The target was a hydrolase of the HAD-IA family from a SAR202 cluster bacterium. Its binding site was a largely hydrophobic surface of β-strands with their flanking helices and loops.

Target sequence: MTLGLVSNMNQNGDELAETMGLTAYLDFAVTSAEIGSEKPHAPIFLAALDKAGTQPTESIHVGDQITSDINGAANVGINPVLVDRDGNHPGTTLCPRIETLMELPALLSAY

The starting design, a 91-residue minibinder: SLEVKFYDDSVVVTVDDDEPVIFDLEDAEPGKPLEYEKNGNVFILAYDEDNDLYYISFIDFDDNGNIVLLAVFSYDGYTVTLEFGLLYKLN

Predicted structure:
Amino acid sequence: MTLGLVSNMNQNGDELAETMGLTAYLDFAVTSAEIGSEKPHAPIFLAALDKAGTQPTESIHVGDQITSDINGAANVGINPVLVDRDGNHPGTTLCPRIETLMELPALLSAY
Amino acid sequence: SLEVKFYDDSVVVTVDDDEPVIFDLEDAEPGKPLEYEKNGNVFILAYDEDNDLYYISFIDFDDNGNIVLLAVFSYDGYTVTLEFGLLYKLN
């Protein structure tokens, strides 16, 4: 399994991962600053797919923002997953929805 | 459940009904993330001096040592934000 961070942040992705202490745990990190384009626009998602060496349909993007994460991922063919910790999107049909991060391992195993 | 609460000088991370993991924020010096392991989970506290943000990360593993969850929370002194955009490759 390949794991990467895709974030609208001011740093280069490798620098962000190092600052967070995550270089040993992430396979890659990409940021909007590094790419020159932020979520929900396609360039940052395409860059993430290239770093992961994966096709969109083989990939999942997990996020809590409908526009930037869910719509952005879906527009390039990546499987979106909504984390709705506040319960603001009950009954959504856009994509799979979880209310707690602890549900994510079980959801991922279903693919 | 995974709960992250920041206080004036600490952050408290609670996983389900486990005993909380507590970090002193002043111990997180720039460029020196603090890593702690408890019950097979990894917790990391980091300070980003340039952006004046704290990050607290939680990592969970399966029985084979593969990461099955990685969550990052940021704190700017007012708001705790869950940082997303994790891309998982399906097998």

All structures and binding outcomes described here were computed, not measured.

At the start, the binder's last strand and the residue after it, Gly85 to Leu90, hydrogen-bonded through their backbone to two target segments, Thr2 to Val6 and Glu58 to Val62. Other binder strands covered the target helices around Tyr25 and Met102. Each round tested one or more swaps on the template, the best design so far.

## Round 1: L87F

One would expect the L87F variant to bind about as tightly as the template. Binder Leu87 lay against target Phe28, Ala48, Leu49, Ser59 and Ile78. Phenylalanine kept the backbone hydrogen bond to target Gly4 and reached Val6 and Ala52, but left Ile78. The exchange of hydrophobic contacts appeared even, and the template was unchanged.

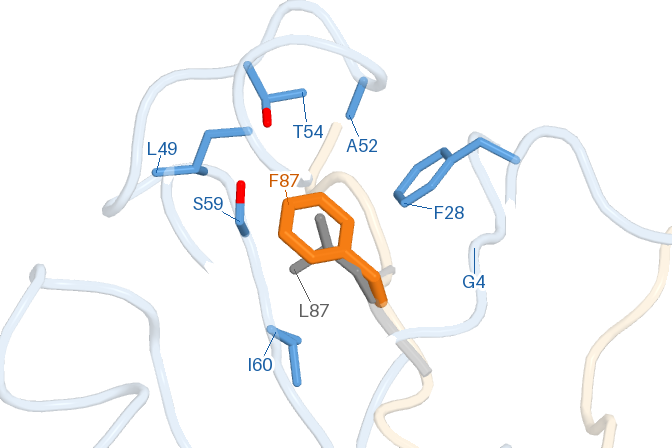
L87F, with the old side chain in gray, the new one in orange, and target residues including Phe28, Leu49 and Ala52 in blue. Only one of the repeated predictions is pictured each time, with dashes for its possible hydrogen bonds; a bond that most other predictions lack is treated as absent in the text.

## Round 2: A46I/L70R

Placed in the template, A46I/L70R seemed highly unfavorable to predicted binding. Binder Ile46 kept alanine's contact with target Met20 and added Thr19. Binder Leu70 had nestled among target Leu3, Leu22 and Leu26, whereas Arg70 lay against Met102 instead. A leucine cluster probably could not accommodate a charge, although neither swap was tested alone. Both were discarded.

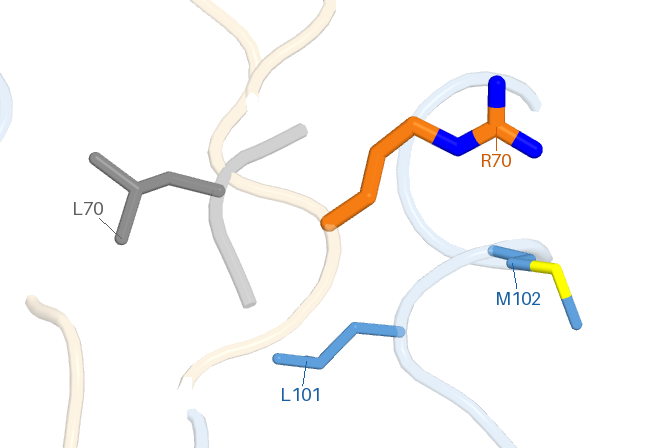
L70R near target Leu101 and Met102, with the old binder superimposed on the new pose.

## Round 3: F84L/K89R

With F84L/K89R, the binder was predicted to grip the target about as well as before. In the loop preceding the binder's last strand, Leu84 retained phenylalanine's contacts with target Gly63, Asp64 and Val83 but lost Val62. Binder Arg89, like lysine, bonded to the backbone of target Thr2 and touched Thr54. Both swaps conserved the chemistry, and neither was kept.

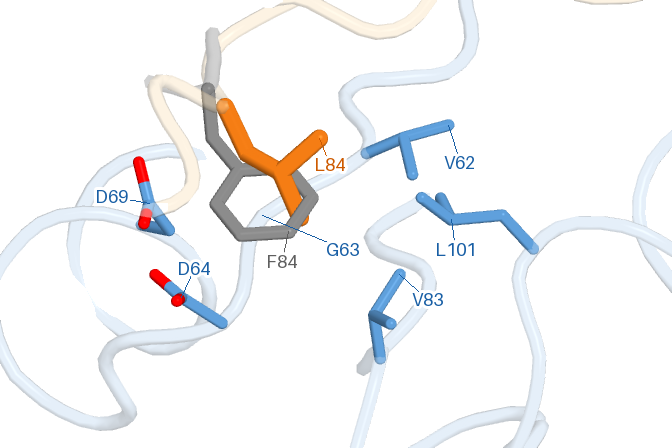
F84L beside target Val62, Gly63, Asp64 and Val83.

## Round 4: I67V

Where I67V was made, computed affinity was essentially preserved. Ile67, in a binder loop, had touched target Leu3 and Tyr25. Valine, one carbon smaller, reached only Tyr25, suggesting that the Leu3 contact was dispensable. The template retained isoleucine.

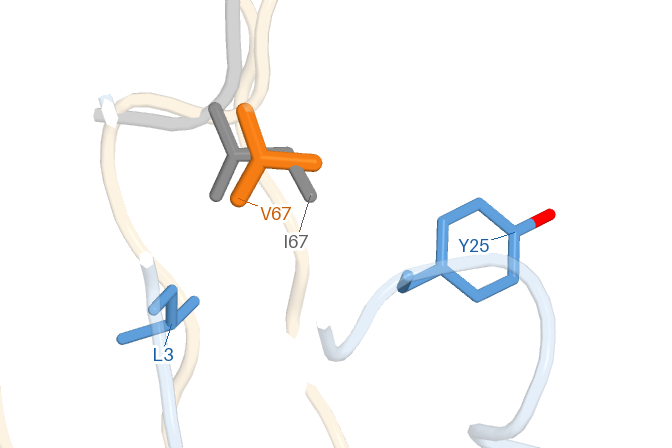
I67V with target Leu3 and Tyr25.

## Round 5: L70I

After L70I, the modelled complex stayed about as stable as before. On the binder's seventh strand, isoleucine maintained leucine's contacts with target Leu3, Leu22 and Leu26 and added Tyr25, while binder Phe61 lost touch with that tyrosine. The cluster apparently accepted either aliphatic shape, and the swap was not adopted.

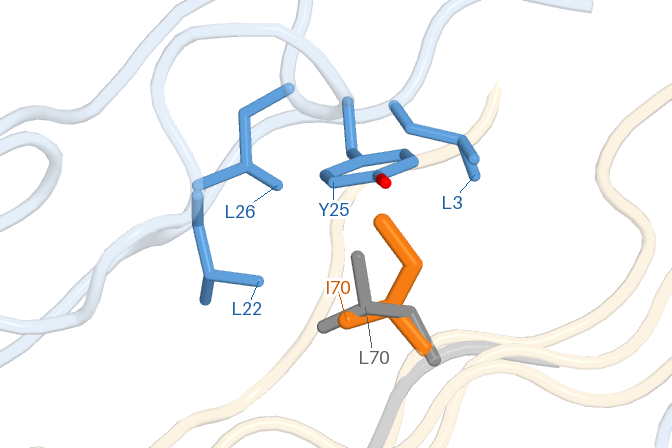
L70I among target Leu3, Leu22, Tyr25 and Leu26.

## Round 6: E35Q/F84W

The E35Q/F84W variant seemed, by prediction, to bind about as strongly as the template. On the binder's fourth strand, Gln35 preserved glutamate's hydrogen bond to target Tyr25, though not its packing, so that bond apparently needed no charge. Binder Trp84 stayed on target Val62 but exchanged Gly63, Asp64 and Val83 for Leu101 and Leu104. Neither swap was carried forward.

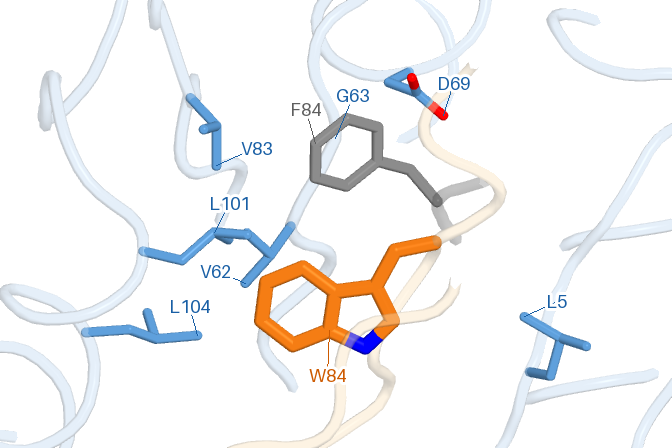
F84W near target Val62, Leu101 and Leu104.

## Round 7: K89R

One would expect the K89R variant to hold the target about as tightly as the template did. This time, binder Arg89 touched target Thr54 but lost lysine's packing and backbone bond with Thr2. The contacts did not explain why that loss had no evident cost. Lysine stayed.

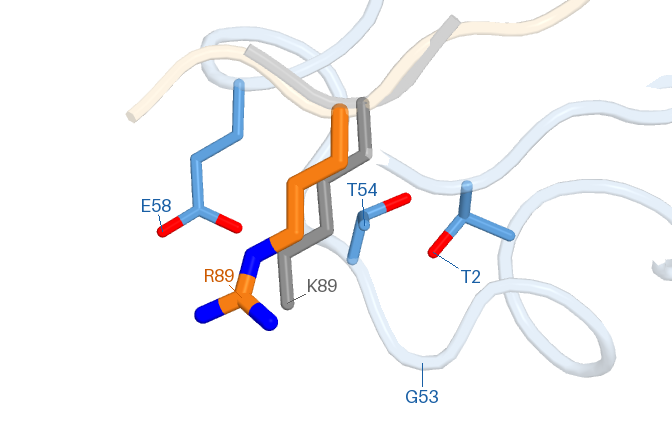
K89R with target Thr2, Gly53, Thr54 and Glu58.

## Round 8: G85F

In the template, G85F seemed inconsequential for predicted binding. Binder Gly85 had offered only a backbone hydrogen bond to target Val6. Phenylalanine kept it and laid its ring against target Val62, Gly63, Asp64 and Asp69. Covering acidic groups with a nonpolar ring may have offset the added packing, and the swap was set aside.

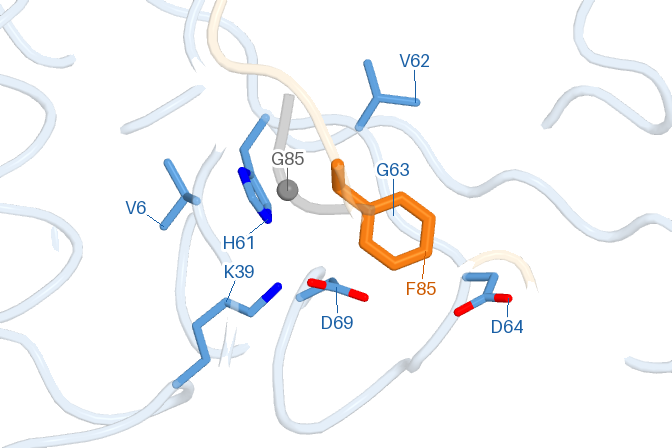
G85F beside target Val6, Val62, Asp64 and Asp69.

## Round 9: F84P

With F84P, the binder's modelled grip was about the same. Proline gave up phenylalanine's packing and only grazed the target around Val6, Val62 and Gly63. Meanwhile, binder Leu82 took over contacts with target Asp64 and Val83, perhaps compensating for the missing ring. The template remained as it was.

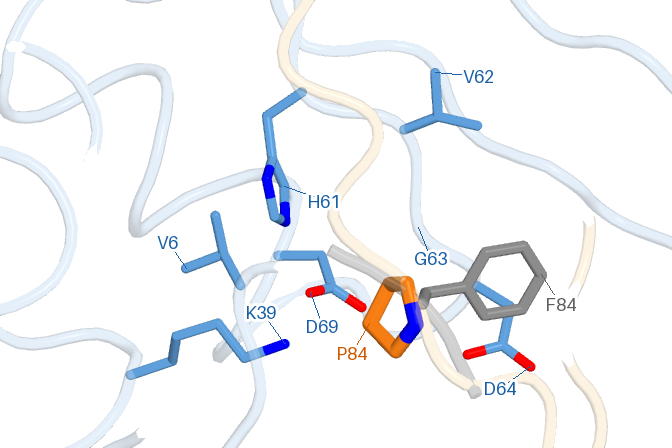
F84P near target Val6, Lys39, Val62 and Gly63.

## Round 10: L86W

Where L86W was made, predicted affinity climbed. Binder Leu86, on the last strand, had rested on target Leu5 and bonded to the backbone of Val62. Tryptophan did both and also extended to target Leu26, which binder Leu70 ceased to touch.

The larger indole ring probably filled this hydrophobic space more completely, outweighing the loss of a hydrogen bond between binder Asp48 and target Gln11. This variant became the template.

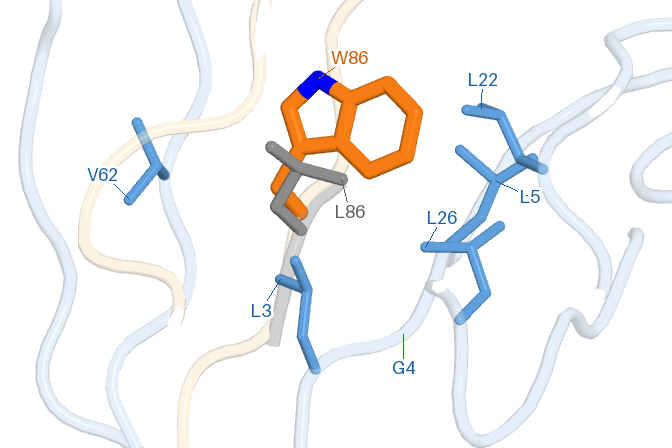
L86W among target Leu3, Leu5, Leu22, Leu26 and Val62.

## Round 11: L70K/L87E

Owing to L70K/L87E, the modelled complex weakened greatly. Binder Lys70 abandoned target Leu3 and Leu22 for Met102, much as arginine had. Binder Glu87 kept the backbone bond to target Gly4 and the contacts with Phe28 and Ser59, but lost Val6. Each swap put a charge where leucine had met nonpolar surface, so either could have been responsible. Both were rejected.

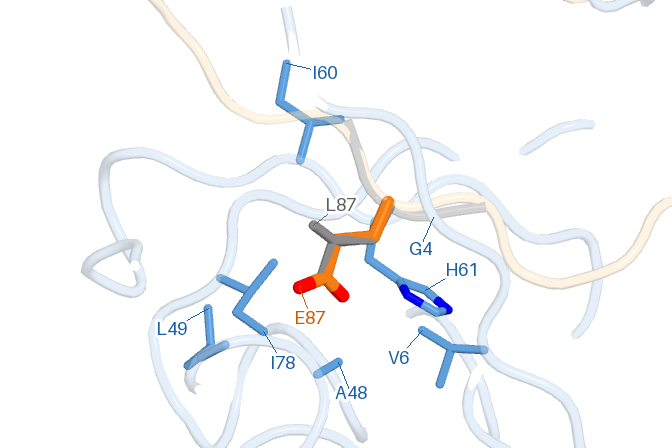
L87E with target Gly4, Val6, Ala48, Leu49 and Ile78.

## Round 12: D16Y/L90F

The D16Y/L90F variant seemed to bind about as strongly as the template in the predictions. Binder Asp16, in a loop, had scarcely reached target Met102, whereas tyrosine rested against it. Binder Phe90 retained leucine's interactions with target Glu58, Ile60 and Tyr111 and added Thr57 and Ser59. The broader contact brought no evident gain, and neither swap was retained.

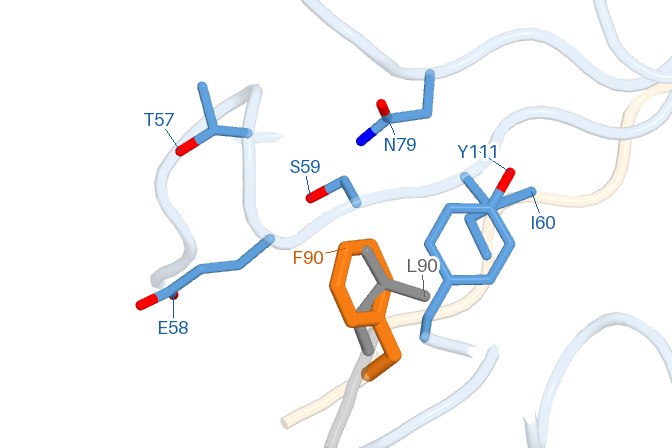
L90F beside target Thr57, Glu58, Ser59, Ile60 and Tyr111.

## Round 13: L70F

One would expect the L70F variant to bind more weakly than the template. Binder Phe70 touched target Leu3 and Leu22, as leucine had, and also Leu26, so the contacts alone did not explain the decline. A rigid ring may have fitted poorly in a cluster that already housed binder Trp86. The swap was dropped.

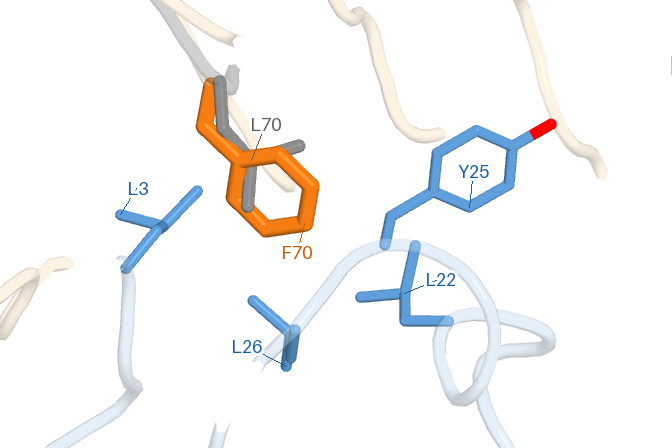
L70F among target Leu3, Leu22, Tyr25 and Leu26.

## Round 14: I67V/L70I

Introduced into the template, I67V/L70I seemed favorable to predicted binding. Binder Val67 released target Leu3 but stayed on Tyr25, while binder Ile70 added Tyr25 and Leu26 to leucine's contacts with Leu3 and Leu22. Binder Ile59 also gained contact with target Leu22.

Each swap had been neutral alone in the starting design. The benefit might therefore have depended on their pairing, on binder Trp86, or on both, perhaps through a closer fit around the target's leucines. The pair joined L86W in the new template.

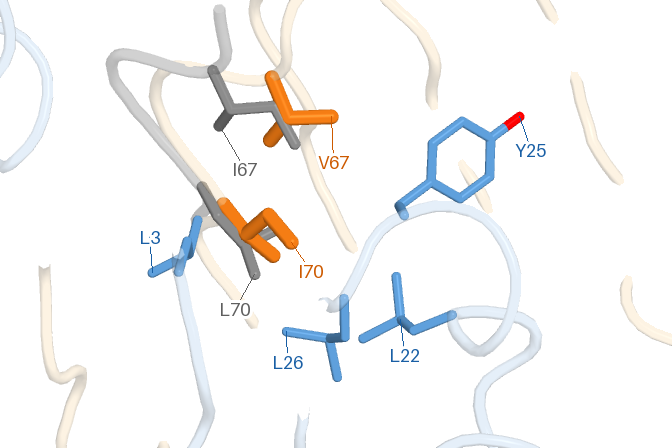
I67V/L70I with target Leu3, Leu22, Tyr25 and Leu26.

## Round 15: K89Y

With K89Y, the binder was predicted to grip the target less well. Binder Lys89 had lain against target Thr2 and Thr54 and hydrogen-bonded to the backbones of Thr2 and Gly53. Tyrosine lost all of this and merely brushed target Glu58. Since arginine had earlier been tolerated, this polar spot probably suited a flexible, basic side chain better than a ring. Lysine was retained.

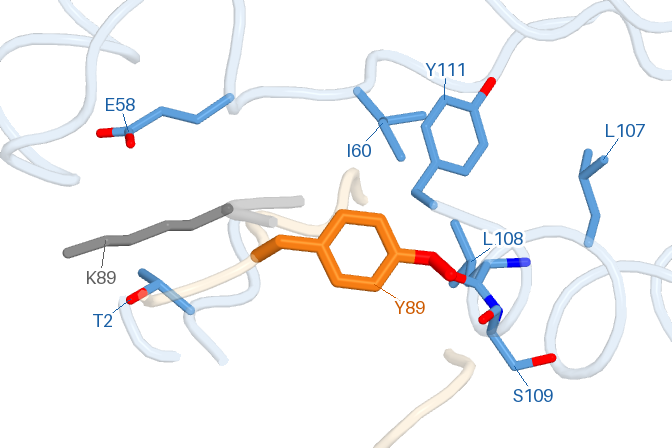
K89Y near target Thr2, Glu58, Ile60 and Tyr111.

## Round 16: F84D/G85S

Where F84D/G85S was made, computed affinity slipped. In this template, binder Phe84 lay against target Leu5, Ser7, Met9, Leu16 and Met20. Aspartate left that mostly nonpolar patch and sat beside target Asp64, a like charge. Binder Ser85 kept glycine's backbone bond to target Val6 and gained hydrogen bonds, notably to Lys39 and Asp69. Repulsion and lost packing plausibly outweighed those gains, although the swaps were not tested separately. Neither was kept.

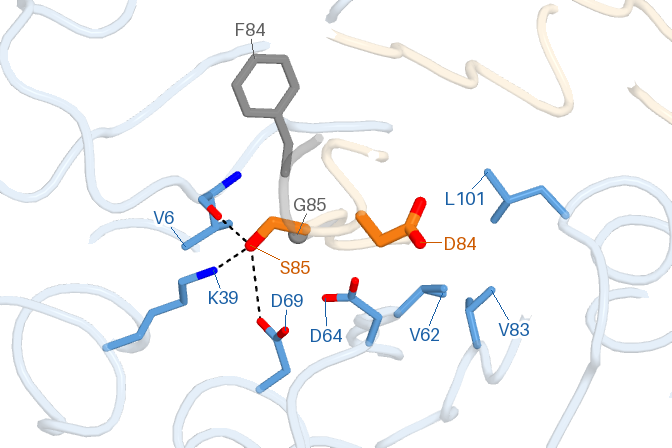
F84D/G85S with target Val6, Lys39, Asp64 and Asp69.

## The resulting design

The best design overall was the template from round 14, I67V/L70I/L86W, which was predicted to bind far better than the starting design.

Final sequence: SLEVKFYDDSVVVTVDDDEPVIFDLEDAEPGKPLEYEKNGNVFILAYDEDNDLYYISFIDFDDNGNVVLIAVFSYDGYTVTLEFGWLYKLN

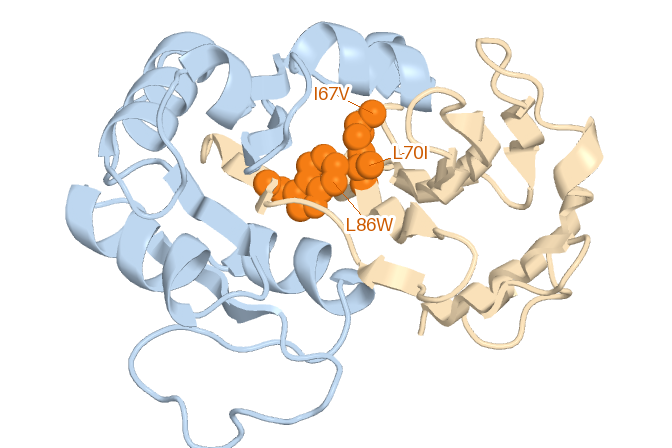
The whole final complex, with the target in pale blue, the binder in pale orange and the side chains changed by I67V/L70I/L86W as orange spheres.

## What the target wanted from a binder

The predictions favored a binder whose residues 85 to 90 paired through the backbone with the target's strands, supported by hydrophobic side chains. Tryptophan was preferred over leucine at binder position 86, against target Leu3, Leu5 and Leu26. Alongside it, the best combination was isoleucine at 70 and valine at 67, both touching target Tyr25. Binder Leu69 and Tyr88 also packed broadly against the target, but were never varied.

Binder positions 87 and 90 accepted leucine or phenylalanine, position 89 accepted lysine or arginine, and position 84 tolerated nonpolar residues of very different sizes. Extra aromatic bulk at 16, 85, 87 or 90 brought no predicted gain.

The predictions disfavored phenylalanine at binder position 70 and tyrosine at 89. They also argued against a positive charge at 70 and an acid at 84 or 87, although that evidence came only from paired swaps. Above all, they favored nonpolar side chains shaped to fit the target's leucine cluster, with the strand pairing maintained.